# How an antibody fragment meets an XRE family regulator

The surface covered by this binder runs along a helix, over a neighbouring strand and out to the C-terminal tail, with a pair of arginines from another helix at one edge. It belongs to an XRE family transcriptional regulator from Alphaproteobacteria, and it mixes charged side chains with small nonpolar patches. The binder is an antibody Fv.

Target sequence: MVTAAQMRAARALIGLSQAELARRAGVSIPTIKRCESDSERTAVVAAETQDKIRAVLETEGVEFTNGNRPGVRLLRT

Starting design: VH: QVQLQESGPGLVKPSQTLSLTCSFSGFSSSTSSRDFGWIRQPSGKGLEWLAYIDYDDDKYYNPSLKSRLTISKDTSKNQVSLKITSVTAADTAVYFCARGVTGILIYWGQGTLVTVSS VL: DIQMTQSTSSLSASVGDRVTITCRASQRIDINLAWYQQKPGKAVKLLIYYAEFPKSGVPSRFSGSGSGTDYTLTISSLQQEDFATYFCQQFYSSSTTFGQGTKLEIK

Computed backbone of the complex, before any changes:
Amino acid sequence: MVTAAQMRAARALIGLSQAELARRAGVSIPTIKRCESDSERTAVVAAETQDKIRAVLETEGVEFTNGNRPGVRLLRT
Amino acid sequence: QVQLQESGPGLVKPSQTLSLTCSFSGFSSSTSSRDFGWIRQPSGKGLEWLAYIDYDDDKYYNPSLKSRLTISKDTSKNQVSLKITSVTAADTAVYFCARGVTGILIYWGQGTLVTVSS
Amino acid sequence: DIQMTQSTSSLSASVGDRVTITCRASQRIDINLAWYQQKPGKAVKLLIYYAEFPKSGVPSRFSGSGSGTDYTLTISSLQQEDFATYFCQQFYSSSTTFGQGTKLEIK
């Protein structure tokens, strides 16, 4: 599970708008906004839906890290 | 630099076990999303998926080969391995490893040739 | 298992041609389809994911389309470096499969 901050950073690293990420992932723009929100009242996004978003970001070169060193980076090829 | 490199025996005799290793670099050791797959290609033929291991260490195998295949991952060594038991000439192929996400195969190795011959 | 069929195994074309390669799934795969390019001696390259989205760095002449069971890869103006073998892949099921490949050759 990635954090809202990681999601915002990942999208910024690859230069996609929320609308374009939503289009590629096959989800709604409000779903992207929920994934990127730090609000405590924000509804939880289902794991399957997060997987669709993560798949786009990772296919475009994002690597998410967790544990003691949470973050995002852009992989080089 | 993202790199995947396959390593294998080159030549294996029939009935033996083929062991392949994929070494990967340029990825974080603490990444939460590390899916890997093995694919092979006999000379002049198409790509045949063999196995996939996801980030939760769930393993998926090509059903036609499942009884002969074992995939494993050792993140401390940055390695993914594949074993194929009871090999025959039909197992002669170039073997590729790849890193993926949700089944999409994003980064591929260059492949390693394995020949099964007496 | 979901079978992926590329009905054309070999296709001859000239530089500058528009080329279309087709792929059919034995059941609906809901755009869980990728296209790959293979050249001898080189690593296999992901071109298109989710049926229609080119991976960053893929030339704009490559495009994908399709839904349900029928998918296409189009090269709008063929370049010398595009002569290769092209494979589709479904990742809808946990038992992923490839098409047989379509070899694109110089006419």
């Amino acid at each position: 599970m990635v954090t809202a901050a990681q999601m915002r950073a990942a999208r910024a690293l690859i230069g996609l708008s929320q609308a374009e990420l939503a289009r590629r992932a096959g989800v709604s723009i409000p779903t992207i906004k929920r994934c990127e929100s730090d609000s405590e009242r924000t509804a939880v996004v289902a794991a399957e839906t997060q997987d669709k978003i993560r798949a786009v970001l990772e296919t475009e070169g994002v690597e998410f890290t967790n544990g003691n060193r949470p973050g995002v980076r852009l992989l080089r090829t | 630099q993202v790199q995947l490199q396959e390593s294998g025996p080159g030549l294996v005799k029939p009935s033996q076990t083929l062991s392949l290793t994929c070494s990967f670099s340029g990825f974080s050791s603490s990444t939460s999303s590390r899916d890997f797959g093995w694919i092979r290609q006999p000379s002049g033929k198409g790509l045949e998926w063999l196995a996939y291991i996801d980030y939760d260490d769930d393993k998926y195998y090509n059903p036609s080969l499942k009884s002969r295949l074992t995939i494993s991952k050792d993140t401390s060594k940055n390695q993914v391995s594949l074993k194929i038991t009871s090999v025959t000439a039909a197992d002669t192929a170039v073997y590729f490893c790849a890193r993926g996400v949700t089944g999409i195969l994003i980064y591929w190795g260059q492949g390693t040739l394995v020949t099964v011959s007496s | 298992d979901i079978q992926m069929t590329q009905s054309t195994s070999s296709l001859s074309a000239s530089v500058g041609d528009r080329v279309t390669i087709t792929c059919r799934a034995s059941q609906r795969i809901d755009i869980n389809l990728a296209w790959y390019q293979q050249k001898p001696g080189k690593a296999v390259k992901l071109l298109i994911y989710y049926a229609e989205f080119p991976k960053s760095g893929v030339p704009s002449r490559f495009s994908g389309s399709g839904s349900g069971t029928d998918y296409t890869l189009t090269i709008s103006s063929l370049q010398q470096e595009d002569f290769a073998t092209y494979f589709c892949q479904q990742f809808y099921s946990s038992s992923t499969t490839f098409g047989q490949g379509t070899k694109l050759e110089i006419k």

Nothing here is measured in a lab: the structures are computed, and each effect is called from how a prediction model rates the interface. Each trial mutates the parent, meaning the best design so far. Residues are numbered sequentially along each chain, without an antibody numbering scheme.

## The loops around the target's helices and strand

Trial 1 changes heavy-chain V to F at position 101, heavy-chain Y to L at position 107 and light-chain F to R at position 53. In the parent, the valine rests on target A55 and E58, the tyrosine on target L75 and T77, and the phenylalanine on target R23 and R24. The variant's predicted binding trails far behind the parent's. The model cannot place it reliably, so its contacts are unknown. Crowding at the helix and an arginine facing other arginines are both plausible causes.

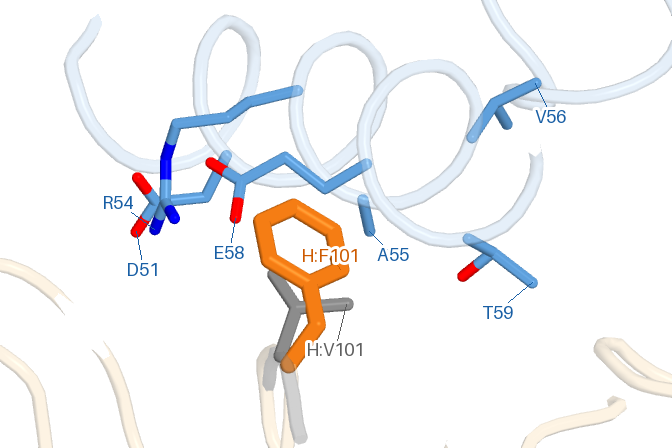
Heavy-chain V to F at position 101, overlaid on the parent's pose near target A55 and E58, with the old side chain gray, the new one orange and target residues blue. Dashes in these pictures mark polar contacts in a single prediction; the text counts only contacts that most of the models share.

Trial 2 makes heavy-chain T to Y at position 31, heavy-chain R to A at position 99 and light-chain P to H at position 54. The threonine lies against target E63, while the arginine and proline only graze the target. The computed verdict is that binding is destabilized. The tyrosine lies against target N66 instead, the alanine makes no lasting contact, and the histidine stays peripheral. Removing a positive charge near target E58 and E63 may contribute.

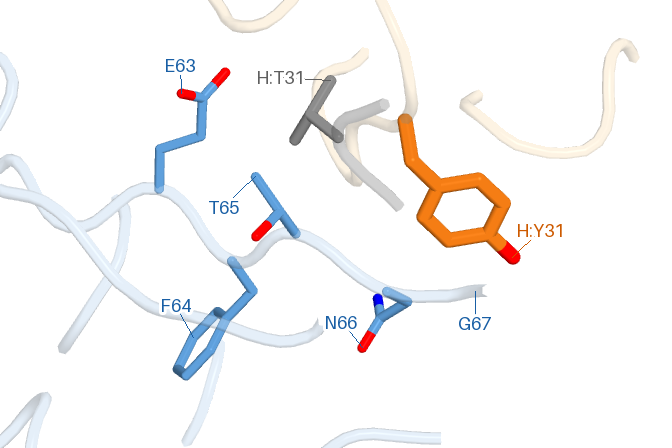
Heavy-chain T to Y at position 31, with target E63 through G67.

Trial 3 changes heavy-chain Y to R at position 55 and light-chain K to R at position 55. The tyrosine just reaches target R54, and the lysine brushes target T59 and E60. The model expects binding to rise, and both mutations are carried forward. Heavy-chain R55 forms a salt bridge with target E58, despite sitting near the positive target R54. Light-chain R55 hydrogen bonds to the backbone of target T59. Arginine's reach and hydrogen bond donors probably turn marginal contacts into useful ones, though neither mutation is tested alone.

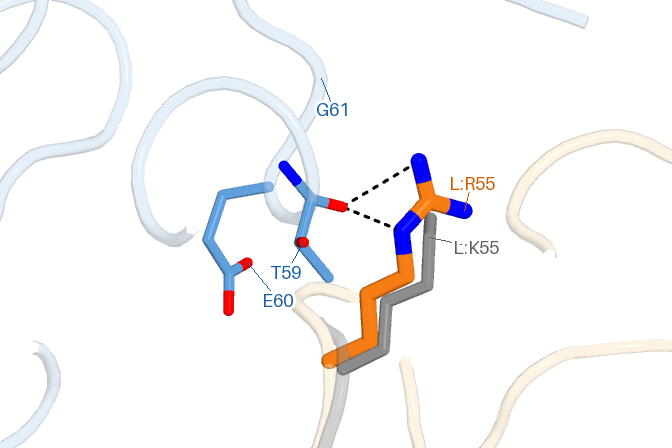
Light-chain K to R at position 55, with target T59, E60 and G61.

Trial 4 makes heavy-chain V to T at position 101, over target A55 and E58, and light-chain T to S at position 96, which has no stable contact. Judged against the parent, the pair confers essentially no change in predicted binding and is not kept. Heavy-chain T101 retains valine's packing and adds a hydrogen bond to target E58. That bond may only repay the cost of taking polar groups out of water.

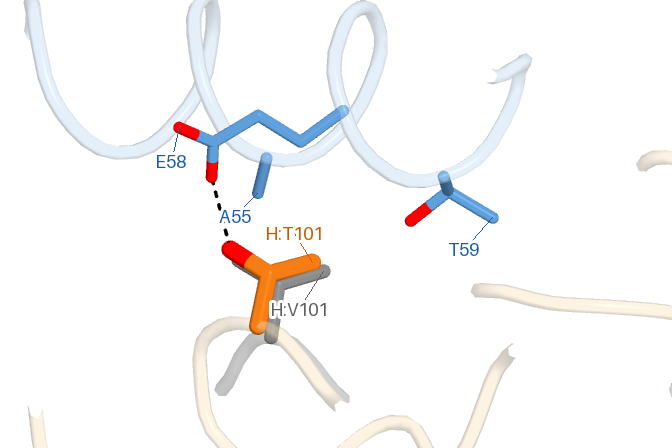
Heavy-chain V to T at position 101, with target A55, E58 and T59.

## The light chain and the arginine pair

Trial 5 changes light-chain Y to N at position 49 and light-chain F to D at position 53. The tyrosine covers target V56, T59 and E60 and hydrogen bonds to target R24 and E60, while the phenylalanine lies against the arginine pair. Once these mutations are made, the modelled interaction is severely undermined. No dependable pose emerges. Aspartate might seem a natural partner for arginines, but small polar side chains probably cannot replace the broad surfaces of these rings.

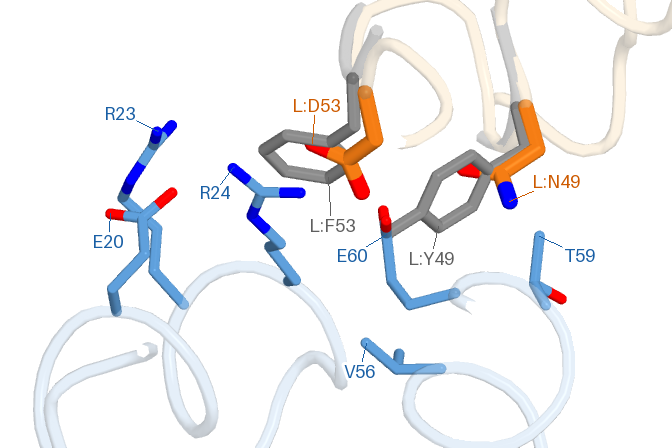
Light-chain Y to N at position 49 and F to D at position 53, overlaid on the parent's pose near target R23, R24, V56 and E60.

Trial 6 makes heavy-chain R to D at position 55 and light-chain F to Q at position 53, replacing the partners of target E58 and of the arginine pair, respectively. Predicted binding falls far short of the parent's. The aspartate forms a salt bridge with target R54, but the glutamine packs only against target R24. Light-chain Y49 loses its hydrogen bond to target R24, and light-chain E52 its salt bridge to target R23. The phenylalanine may help hold those arginines in position for its neighbours.

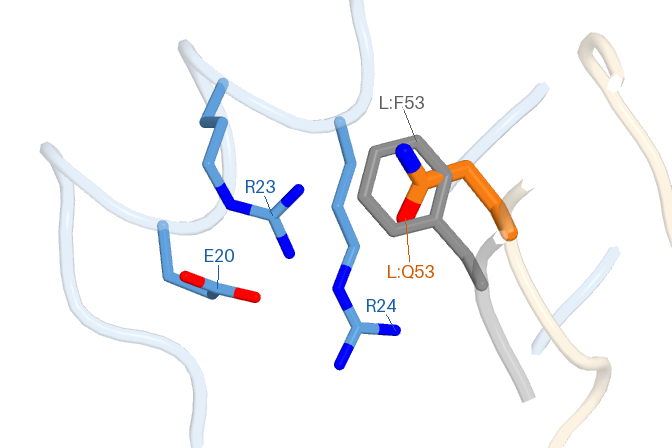
Light-chain F to Q at position 53, with target E20, R23 and R24.

## The strand and the adjoining helix

Trial 7 changes heavy-chain S to G at position 28 and heavy-chain T to V at position 31. The serine's backbone hydrogen bonds to target E63, and the threonine bonds to target E63 and the backbone of target F64. The prediction classes this pair as destabilizing for binding. The glycine only skims target T65, the valine has no lasting contact, and heavy-chain V2 lets go of target R76. A more flexible loop with fewer polar groups may fit the strand less well.

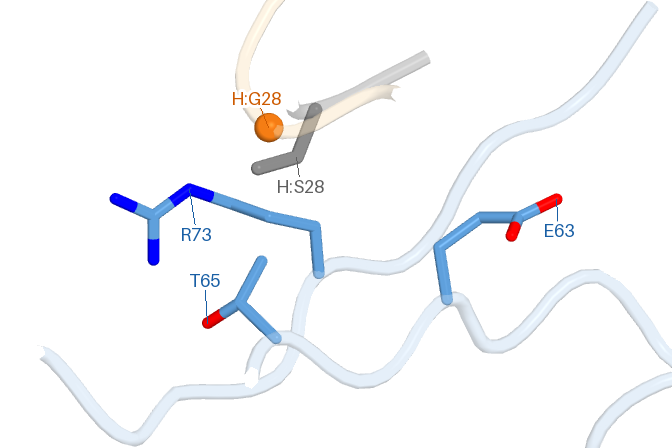
Heavy-chain S to G at position 28, with target E63, T65 and R73.

Trial 8 combines heavy-chain S to R at position 32, heavy-chain R to Y at position 55 and light-chain P to E at position 54. The serine bonds to target R54 and, backbone to backbone, to target F64. The arginine pairs with target E58, and the proline grazes target R24 and E60. The model expects binding to fall. Neither new heavy-chain residue holds a contact, and the glutamate remains marginal. The lost polar contacts are a likely cause, with arginine perhaps too large for the serine's place.

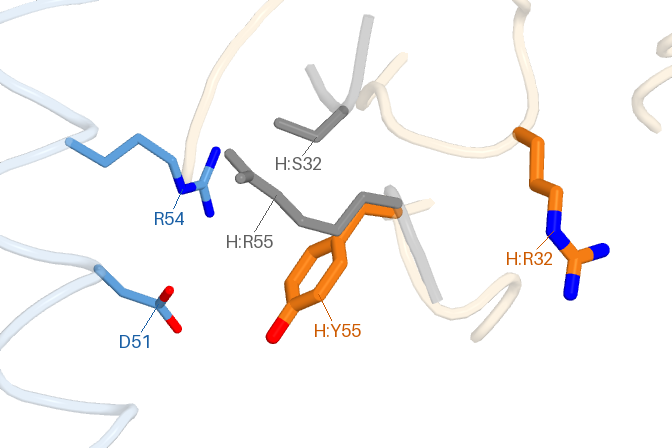
Heavy-chain S to R at position 32 and R to Y at position 55 near target D51 and R54, with the parent overlaid on the variant's pose.

Trial 9 makes heavy-chain S to I at position 28, beside target E63, and light-chain R to S at position 55, where arginine bonds to the backbone of target T59. Compared with the parent, the pair confers greatly diminished predicted binding. The isoleucine keeps its backbone bond and adds packing against target E63, T65 and R73, but the new serine scarcely reaches the target. Shortening that light-chain side chain may cost more than the added packing returns.

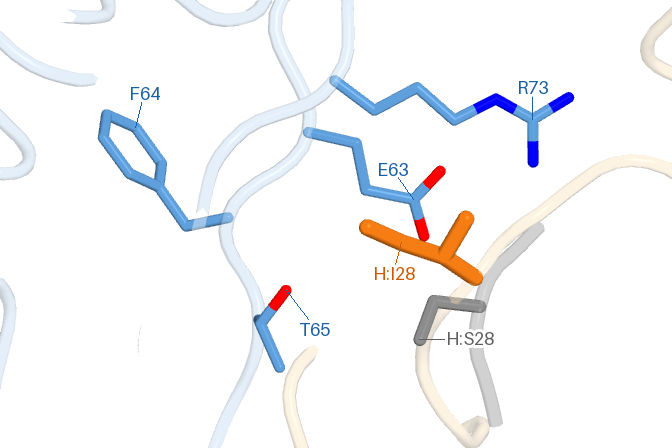
Heavy-chain S to I at position 28, with target E63, T65 and R73.

Trial 10 changes heavy-chain R to K at position 55, the partner of target E58, and light-chain P to I at position 54, at the fringe of target R24 and E60. The computed call is binding about unchanged, and the parent stays. The lysine has no stable contact and the isoleucine remains peripheral. The salt bridge therefore looks dispensable here, although a positive charge nearby may still help.

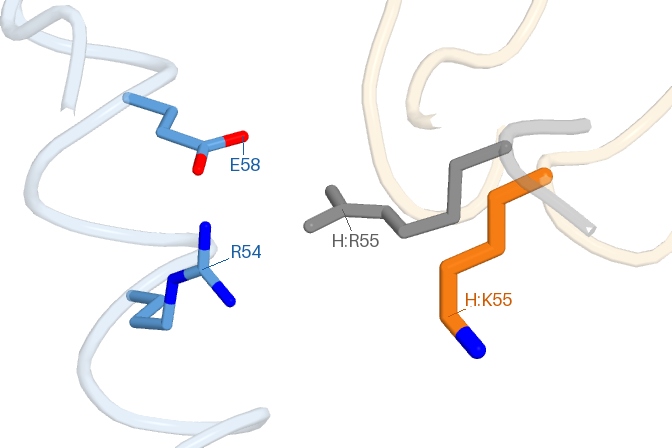
Heavy-chain R to K at position 55, with target R54 and E58.

Trial 11 makes heavy-chain S to R at position 28 and heavy-chain S to A at position 33. The first serine bonds through its backbone to target E63, and the second lightly touches target R54 and E58. With both mutations made, the modelled interaction is roughly preserved, and neither is adopted. The alanine makes no lasting contact. The arginine keeps the backbone bond and lies against target R73, where packing and charge repulsion may offset each other.

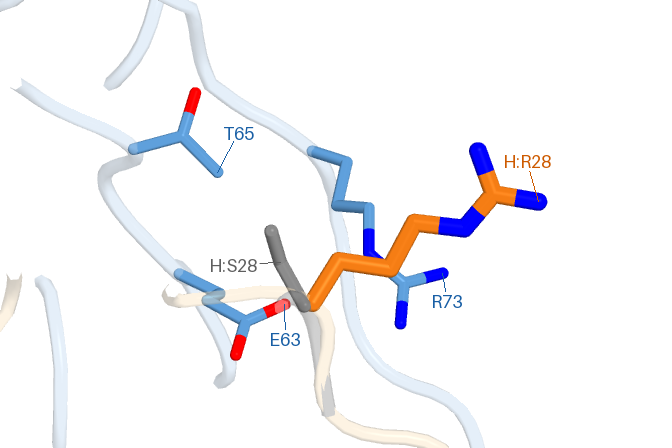
Heavy-chain S to R at position 28, with target E63, T65 and R73.

Trial 12 combines heavy-chain S to I at position 28, heavy-chain S to N at position 30 and light-chain R to Q at position 55. The old residues hydrogen bond to target E63, N66 and T59, respectively. Predicted binding trails the parent's. The isoleucine gains packing but loses its backbone bond, the asparagine disengages, and the glutamine keeps the bond to target T59. That retained bond could explain why the drop is smaller than in trial 9, though the extra mutation clouds the comparison.

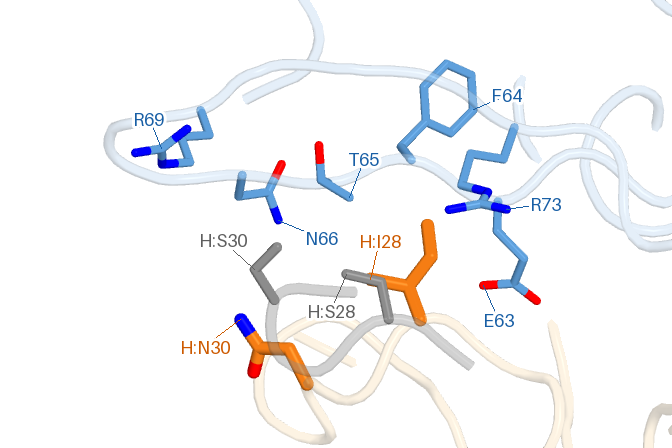
Heavy-chain S to I at position 28 and S to N at position 30, with target E63, T65, N66 and R73.

## The helix end and the tail

Trial 13 changes light-chain E to L at position 52 and light-chain R to E at position 55. The glutamate forms a salt bridge with target R23, and the arginine bonds to the backbone of target T59. The model's verdict is strongly destabilizing for binding. The binder adopts a different pose, with the leucine out of steady contact and the new glutamate paired with target R41. Losing the salt bridge and placing a negative charge near target E60 probably disfavor the original arrangement.

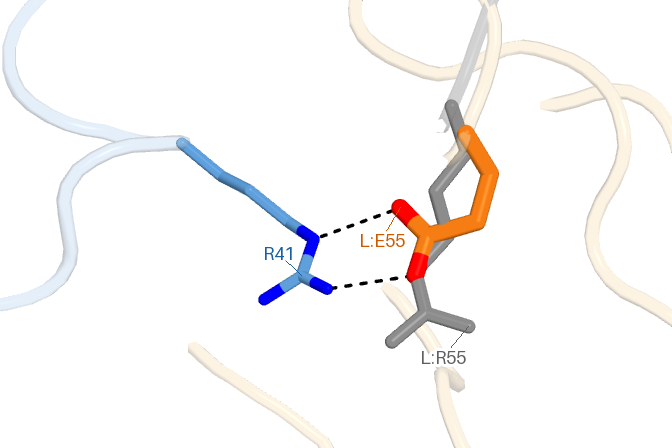
Light-chain R to E at position 55 and target R41, with the parent overlaid on the variant's pose.

Trial 14 makes heavy-chain R to Y at position 55 and heavy-chain Y to T at position 107. The arginine pairs with target E58, and the old tyrosine rests on target L75 and T77 in the tail. Binding is expected to fall. Neither replacement keeps a stable contact. Threonine is probably too short to cover the tail, but its effect cannot be separated from the loss of the arginine.

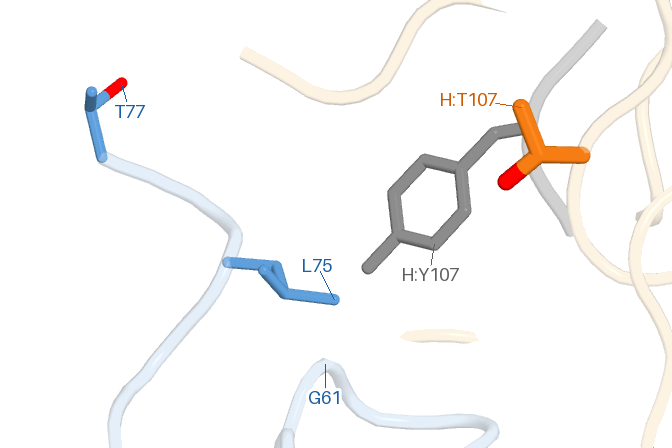
Heavy-chain Y to T at position 107, with target G61, L75 and T77.

## The heavy-chain loops across strand and helix

Trial 15 changes heavy-chain S to D at position 30 and heavy-chain T to I at position 31. The serine shares a backbone hydrogen bond with target N66, and the threonine bonds to target E63 and F64. Set against the parent, the pair confers little change in predicted binding and is not kept. Both positions disengage, and heavy-chain R55 loses its salt bridge. New heavy-chain packing against target R54 and A55 may compensate.

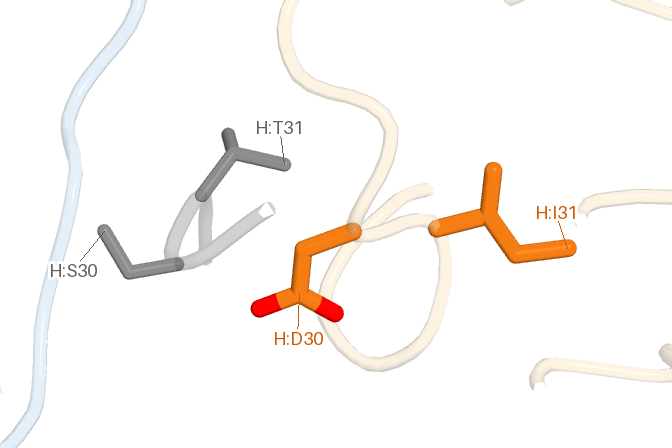
Heavy-chain S to D at position 30 and T to I at position 31, with the parent overlaid on the variant's pose.

Trial 16 makes three heavy-chain mutations: G to I at position 26, R to S at position 99 and V to W at position 101. The glycine's backbone bonds to target R73, the arginine brushes target E63, and the valine sits on target A55 and E58. The computed call is weakened binding. The tryptophan spreads over target R54, A55 and E58 and bonds to the backbone of target D51. However, the isoleucine loses the glycine's bond and the serine has no lasting contact. Those losses, or strain from fitting a large ring, may outweigh the gains.

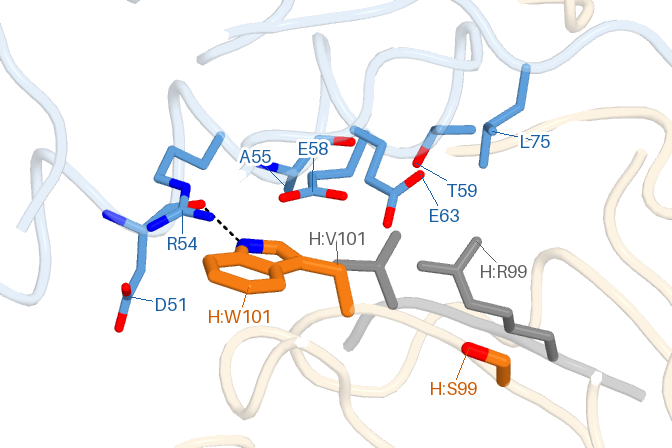
Heavy-chain V to W at position 101 and R to S at position 99, with target D51, R54, A55, E58 and E63.

Trial 17 also makes three heavy-chain mutations: F to V at position 36, V to T at position 101 and T to S at position 102. The phenylalanine has no stable target contact, the valine sits on target A55 and E58, and the threonine grazes target A55. Once these are made, the predicted interaction is strengthened, and all three are carried forward.

Heavy-chain T101 again hydrogen bonds to target E58, heavy-chain S102 skims target D51 and A55, and heavy-chain V36 stays out of contact. Since the same bond appears in the neutral trial 4, these contacts do not explain the gain. The two smaller side chains may let the loops settle differently.

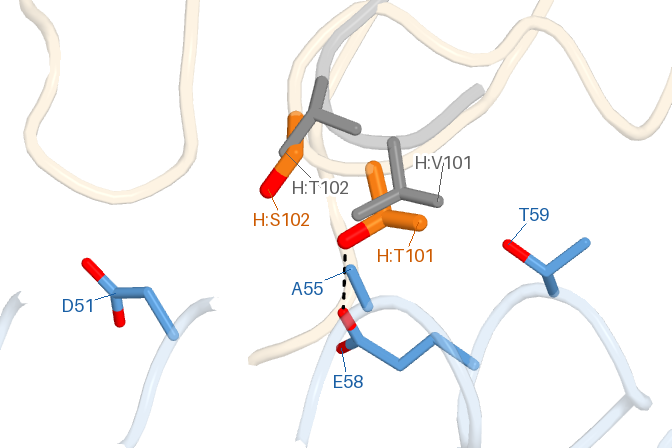
Heavy-chain V to T at position 101 and T to S at position 102, with target D51, A55, E58 and T59.

Trial 18 changes heavy-chain T to V at position 31 and heavy-chain R to Y at position 55. In the new parent, the threonine bonds to target E63, while the arginine forms salt bridges with target D51 and E58 and lies against target R54. The variant's predicted binding lags far behind the parent's. Neither new residue holds a contact. Because trial 15 tolerates losing the threonine, the missing positive charge is the likelier cause, although the parents differ.

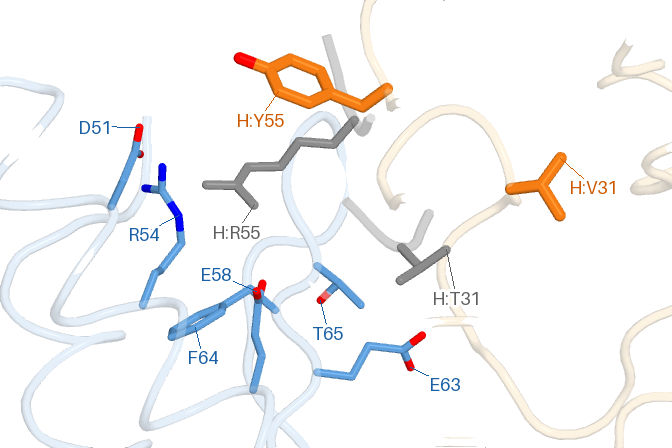
Heavy-chain R to Y at position 55 and T to V at position 31, with target D51, R54, E58 and E63.

## The whole interface

The best design is the one from trial 17, with a confidently modelled interface and predicted binding far better than the start's. Its new residues are heavy-chain V36, R55, T101 and S102, and light-chain R55.

Final design: VH: QVQLQESGPGLVKPSQTLSLTCSFSGFSSSTSSRDVGWIRQPSGKGLEWLAYIDRDDDKYYNPSLKSRLTISKDTSKNQVSLKITSVTAADTAVYFCARGTSGILIYWGQGTLVTVSS VL: DIQMTQSTSSLSASVGDRVTITCRASQRIDINLAWYQQKPGKAVKLLIYYAEFPRSGVPSRFSGSGSGTDYTLTISSLQQEDFATYFCQQFYSSSTTFGQGTKLEIK

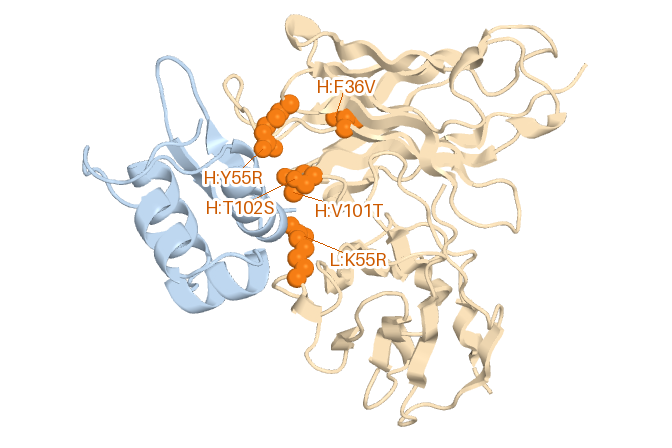
The final complex, with the target pale blue, the binder pale orange and side chains that differ from the start as orange spheres.

Every trial changes several residues, so the preferences of single positions are inferences. On the light chain, the predictions favor aromatic Y49 and F53 against target R23, R24 and the helix end. They also favor acidic light-chain E52 opposite target R23, and a long hydrogen bond donor at light-chain position 55, preferably arginine, reaching the backbone of target T59.

On the heavy chain, they favor a positive side chain at position 55 near target D51 and E58, a compact threonine or valine at position 101 over target A55, and tyrosine at position 107 against the tail. Heavy-chain V2 also holds the tail, and heavy-chain I106 covers target T59. Heavy-chain positions 26 to 33 follow the strand largely through backbone hydrogen bonds and mostly small side chains, with some tolerance at 28, 30, 31 and 33.

The predictions argue against removing the interface aromatics, putting an acid at position 55 of either chain, or placing bulky residues at heavy-chain positions 26, 32 and 101. Variants that add packing while giving up existing hydrogen bonds are predicted, at best, to break even.